Reshaping a nanobody against a thioredoxin-like protein

The target was a thioredoxin-like fold domain-containing protein from Bacteroidales. Its site comprised a helical stretch and neighbouring loops.

Target sequence: MEIIVLGTGCPNCKTTYDRVAKVMADTNSTATLKKEEDILEIVKYNIMSLPAVVVDGEVKIKGYVPTEEEIKQVIN

Starting nanobody: EVQLVESGGGLVQPGRSLTLSCAASGFTVSTWATGWYRQAPGKQRELVAAIDSRIAIYADSVKGRFTISRDNAKNSIYLQMNSLRPEDTALYYCAAFSETYQKFYWGQGTQVTVSS

In silico complex, binder last:
């Protein structure tokens, strides 16, 4: 499982990344966590707004900072 | 208010060329990442080309045939489409990314139909 947080370095993008990392630690996840900050890579995901959370190539959360519960739902 | 207005679409025969234009207002095209997307009936919208202050990128299916460019004086984005094929038939959208608002703005699209 690969998790990518899409964002161009904004505060909400950092909060999203940190919150995903926390949920992964809390659940002992073995997934890989990455961030993508290059706008020319982000445009390939065809999304309306940032931040976004991508799980195994599928955009699961688009355009808001998810709660820990929402993150648990999309990463198991 | 950010607006993007596409024009230049039409019906053309395979092998012909077409130039799409996108007039931008409410921002300066040279300072934002901008691009073109397309959506064929029954398919997901896909990236065609994008450009920022560094480089332009293209979908593999259009590389070598399509060219994205910007005209800062006219605050406009262009897509030159050469060697058109029936599979290029789609509604073509201009898009721009706002760093300030962290979102993409879209036009209404211009239809390109490639058919005999």
């Amino acid at each position: 499982m690969e998790i990518i947080v899409l964002g161009t370095g904004c505060p909400n993008c950092k909060t999203t990344y940190d919150r995903v990392a926390k949920v992964m630690a809390d659940t002992n996840s073995t997934a890989t966590l990455k961030k993508e900050e290059d706008i020319l890579e982000i445009v390939k995901y065809n999304i309306m707004s940032l931040p976004a959370v991508v799980v195994d190539g599928e955009v699961k959360i688009k355009g808001y900072v998810p709660t820990e519960e929402e993150i648990k739902q999309v990463i198991n | 208010e950010v607006q993007l207005v596409e024009s230049g679409g039409g019906l053309v025969q395979p092998g012909r060329s077409l130039t799409l234009s996108c007039a931008a207002s409410g921002f300066t095209v040279s300072t934002w990442a901008t691009g073109w997307y397309r959506q064929a009936p029954g398919k997901q919208r896909e990236l065609v080309a994008a450009i920022d202050s560094r480089i332009a990128i293209y979908a593999d299916s259009v590389k070598g045939r399509f060219t994205i460019s910007r005209d800062n004086a006219k605050n406009s984005i262009y897509l030159q489409m050469n060697s058109l094929r029936p599979e290029d038939t789609a509604l073509y959208y201009c898009a721009a990314f706002s760093e300030t608002y962290q979102k993409f703005y879209w036009g209404q699209g211009t239809q390109v139909t490639v058919s005999s």

The target helix presented I39, L40, E41, V43 and K44, while the loops supplied T8, G9, C10, D38, N46, I47, M48 and L50. Numbering is sequential along each chain, and residues below belong to the nanobody unless assigned to the target. All structures and effects described here are predictions from a structural model, unverified by experiment. Each mutant was compared with the reference, the best design so far, initially the starting nanobody.

1. In terms of predicted binding, F104I in CDR3 was a step backward. F104 had lain against target I39, V43, I47 and M48, pairing its backbone with that of the methionine. The mutant could not be placed reliably, suggesting that isoleucine, although hydrophobic, could not replace the broad ring.

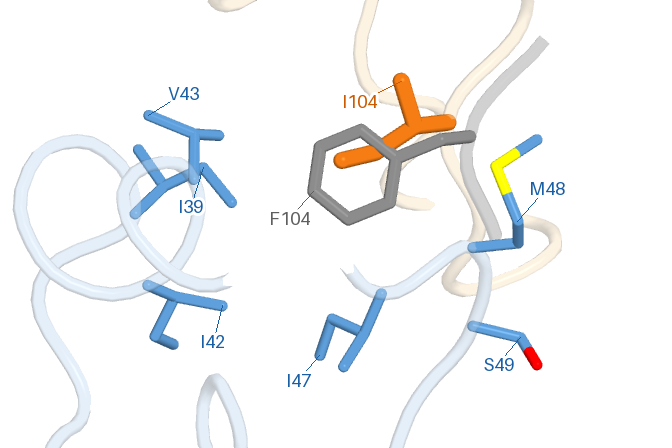
F104I, with the old side chain gray, the new one orange, and target residues including I39, V43 and M48 blue. Only one of the repeated predictions is pictured each time, with dashes for its possible hydrogen bonds; only those that persist from model to model count as bonds in the text.

2. The CDR3 mutant E99L, set against the reference, was predicted to be an equivalent binder and was not kept. Leucine gave up the glutamate's hydrogen bond to target T8 and found no lasting partner. That bond may have been worth little, or shifts in framework contacts may have compensated.

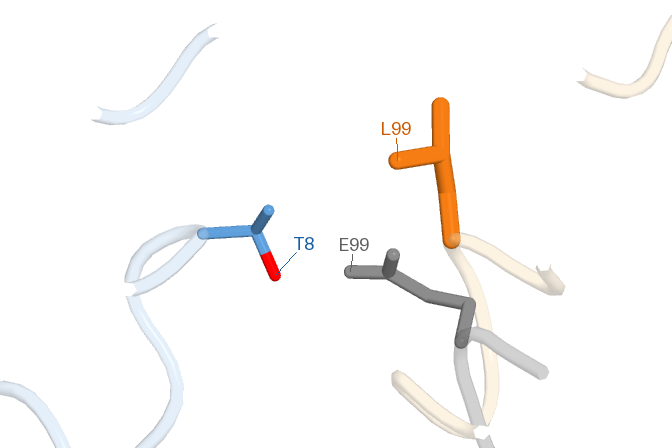
E99L beside target T8.

3. With A50V in CDR2 and F97V and Q102P in CDR3, modelled binding stayed level, and the reference stood. V50 met target L40 and V43, which alanine had only grazed. V97 kept target I39 but lost T8 and L50, while P102 touched target C10 and L50 without the glutamine's hydrogen bonds. Gains and losses may have cancelled.

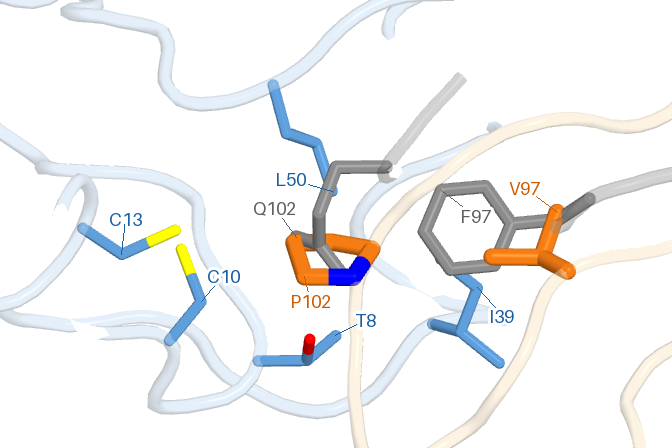
Q102P and F97V near target T8, C10, I39 and L50.

4. For predicted binding, the CDR3 pair E99Q and Q102Y was an improvement, and both swaps entered the reference. Both positions lost hydrogen bonds to target T8, and position 102 also lost its backbone bond to target L50, leaving tyrosine against target C10. Removing a charge or adding a ring may have helped, but the contacts did not explain the gain.

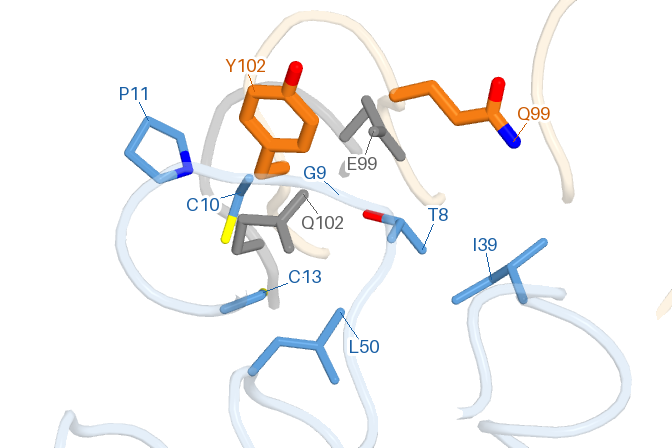
Q102Y and E99Q near target T8, G9, C10 and L50.

5. The mutant carrying A50K and F97G was a far weaker binder in the model, with no dependable placement. A50 had sat at the edge of target L40 and V43, and F97 had covered target T8, I39 and L50. Burying a charge or deleting the ring could each have spoiled this largely nonpolar packing.

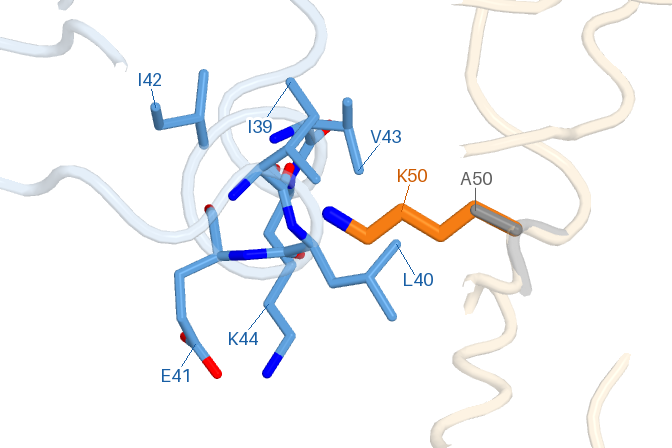
A50K, laid onto the earlier design's pose, near target I39, L40, V43 and K44.

6. With I55R in CDR2, predicted binding rose, and the swap was kept. Isoleucine had simply rested on target L40. Arginine preserved that contact and added salt bridges to target D38 and E41. Its hydrocarbon stem and positive tip apparently suited a leucine flanked by acids.

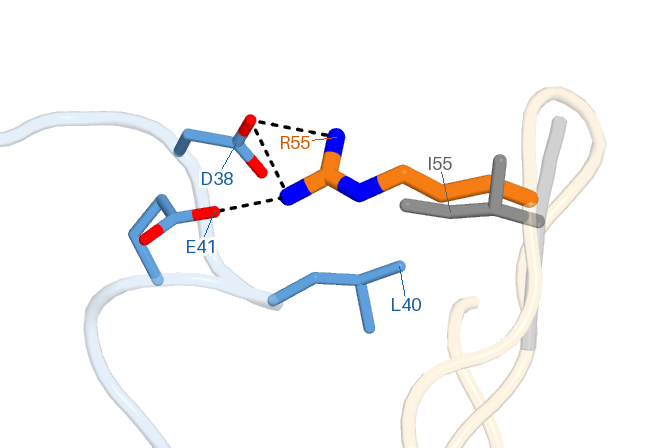
I55R beside target D38, L40 and E41.

7. In computed binding, D52R, Y102H and K103R together were an advance and were carried forward. In CDR2, R52 still touched target L40 and removed a negative charge near target D38, although R54 lost its salt bridge to that acid and R55 now lay near the positive target K44. In CDR3, H102 retained target C10 and added packing and a hydrogen bond with target T8; position 103 had no stable contact before or after. Either charge relief or the histidine could have supplied the gain.

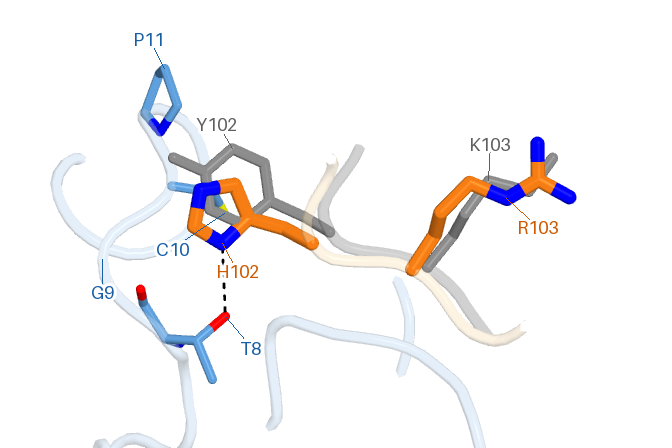
Y102H and K103R with target T8, G9, C10 and P11.

8. The S53G mutant was expected to bind about as well as the reference and was set aside. Neither residue at this CDR2 position engaged the target consistently, so the serine hydroxyl was probably dispensable.

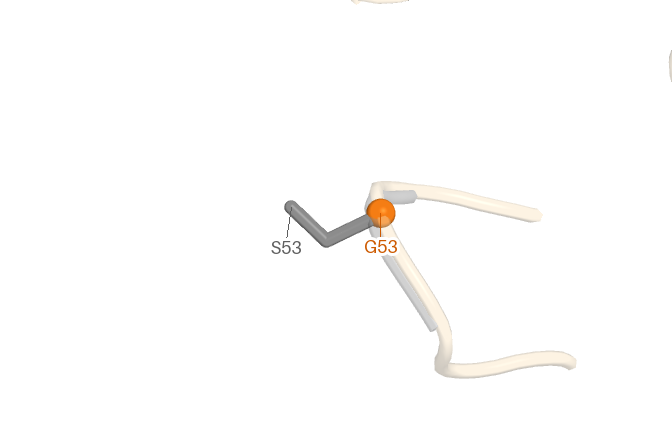
S53G, with no target residue close enough to draw.

9. With T28P in CDR1 and A50I and A56T in CDR2, modelled binding rose, giving a new reference. I50 packed against target L40 and V43, apparently filling space that alanine had left, and F104 replaced A33 against target I39. Positions 28 and 56 made no lasting contact, so I50 was the most direct explanation, though it was not tested alone.

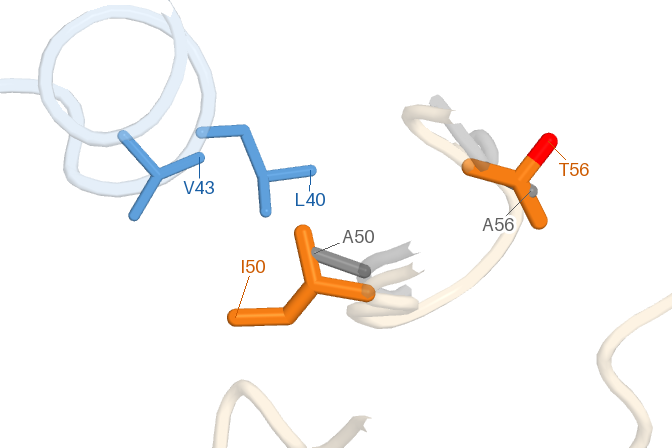
A50I and A56T with target L40 and V43.

10. In terms of predicted binding, H102Q was a large step backward. Histidine had lain along target T8, G9 and C10, with hydrogen bonds to the threonine's side chain and backbone. Glutamine kept all of this except the contact with target G9. So small a change hardly explained the loss, although the rigid ring may have fitted the loop better than a flexible amide.

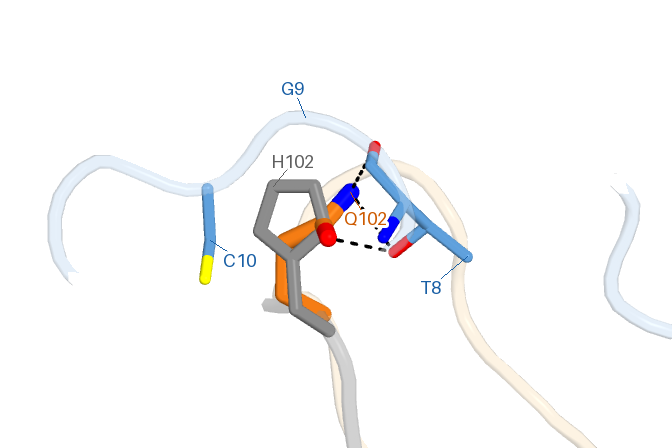
H102Q beside target T8, G9 and C10.

11. The mutant combining I50A, Q99F and H102Q was predicted to be a weaker binder. A50 drew back from target L40 and V43, F99 traded a hydrogen bond to the target T8 backbone for packing on target T8 and I39, and Q102 held the loop less extensively than histidine. The loss was milder than with H102Q alone, so the other swaps may have partly compensated.

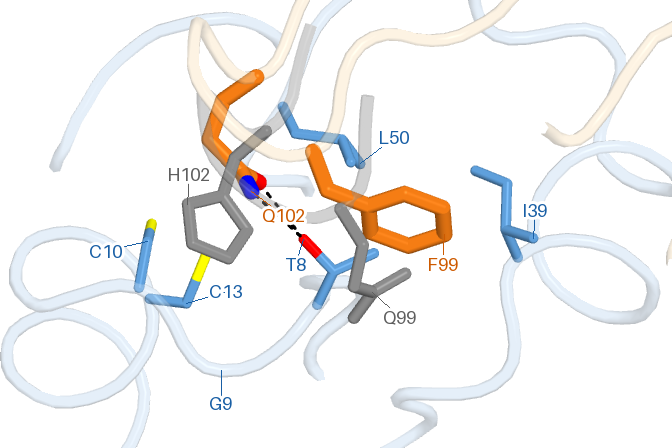
H102Q and Q99F near target T8, C10 and I39.

12. With W32R in CDR1, computed binding fell. Neither side chain had a steady target partner, so the contacts offered no explanation. Tryptophan may have supported the nanobody's own loops.

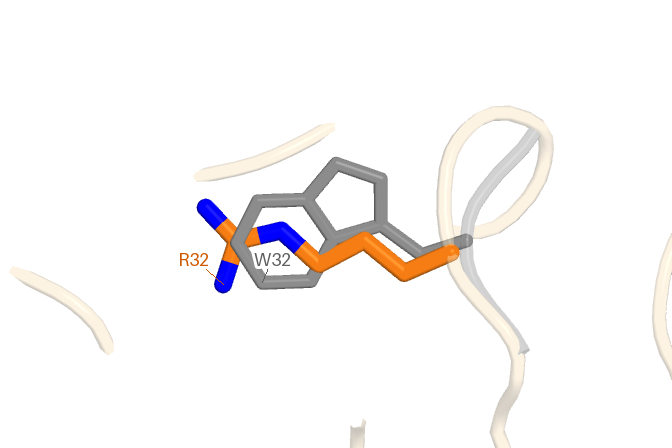
W32R, with no target residue within drawing range.

13. For modelled binding, T31S, I57V and H102Q together were a major setback. Position 31 in CDR1 remained without stable contacts, and V57 in CDR2 kept target K44 while adding L40. Q102 lost packing on target T8 and G9 and the bond to the threonine's backbone. Given its effect alone, H102Q was the likeliest cause.

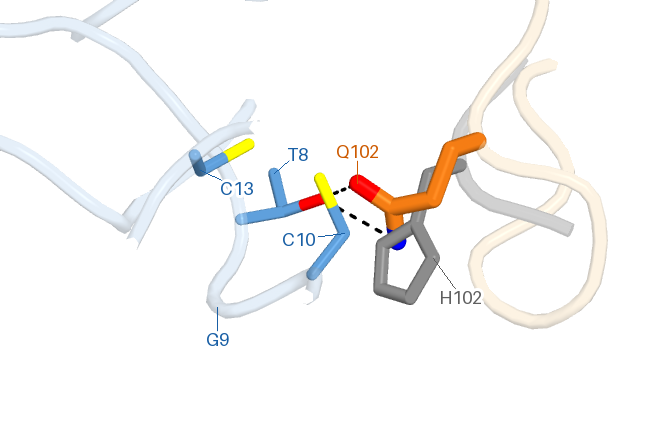
H102Q near target T8, G9, C10 and C13.

14. The I50E mutant was predicted to be a much weaker binder and could not be positioned with confidence. Isoleucine had covered target L40 and V43. A carboxylate there would presumably shed water without finding a polar partner, the same difficulty that lysine may have met.

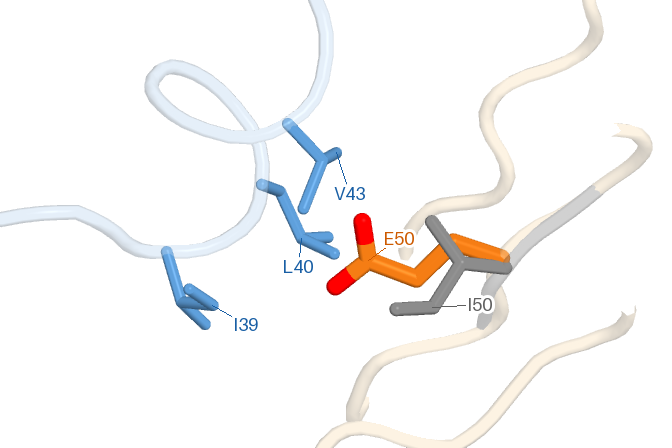
I50E, laid onto the earlier design's pose, near target I39, L40 and V43.

15. With I50V, R55W and F97N in place, expected binding fell sharply, and no reliable complex emerged. The swaps shortened the side chain facing target L40 and V43, removed the charge paired with target D38 and E41, and put an amide where a ring had covered target I39 and L50. Their shares of the loss could not be separated.

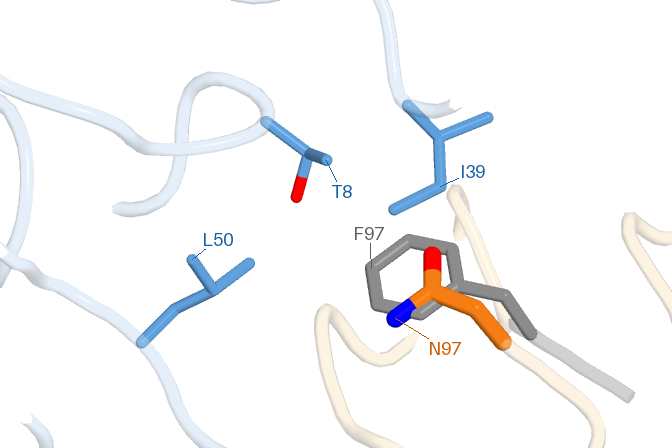
F97N near target T8, I39 and L50.

16. In predicted binding, R52W, R55Y and F104V together were a large step backward, leaving the placement uncertain. Both arginines had touched target L40, and tyrosine could not reproduce the salt bridges of R55. Valine removed the ring lying on target I39 and M48, echoing F104I, though any of the swaps could have contributed.

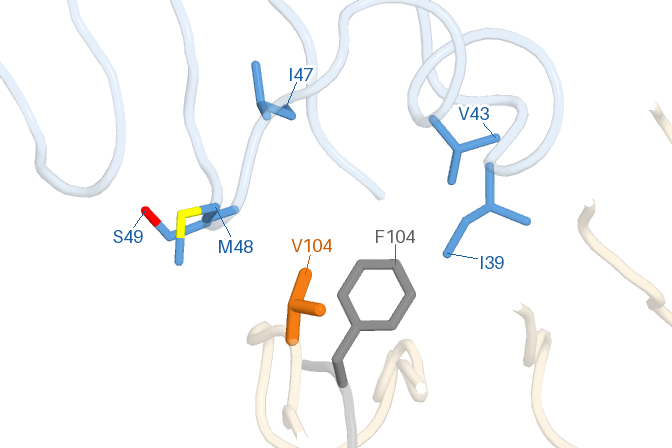
F104V near target I39, V43 and M48.

The best design was mutant 9, carrying T28P, A50I, D52R, I55R, A56T, E99Q, Q102H and K103R. It was predicted to bind far better than the start, through a confidently modelled interface.

Final sequence: EVQLVESGGGLVQPGRSLTLSCAASGFPVSTWATGWYRQAPGKQRELVAIIRSRRTIYADSVKGRFTISRDNAKNSIYLQMNSLRPEDTALYYCAAFSQTYHRFYWGQGTQVTVSS

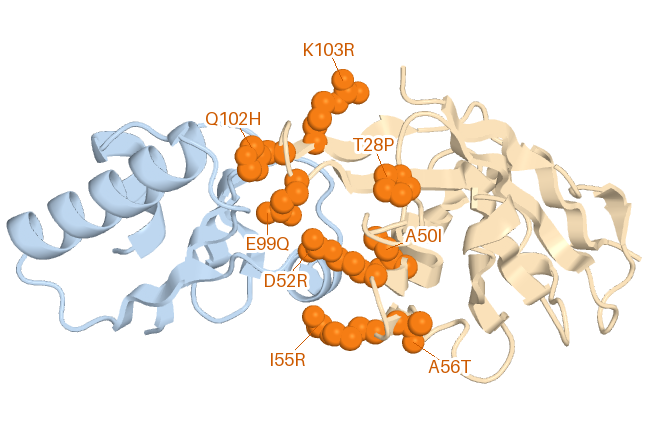
The final complex, with the target pale blue, the nanobody pale orange, and side chains differing from the start as orange spheres.

The predictions favored a hydrophobic centre with matched polar edges. At the centre, I50 covered target L40 and V43, F97 and F104 met target I39, and framework Y37, R45 and W106 gathered around target M48. At the edges, R55 paired with target D38 and E41, R52 replaced an acid near target D38, and H102 fitted the target's T8–C10 loop alongside Q99. The model disfavored charge at position 50, smaller aliphatic residues at 104, glutamine in place of H102, and arginine in place of W32. Glycine or asparagine at 97 also looked risky, although both appeared only with other swaps.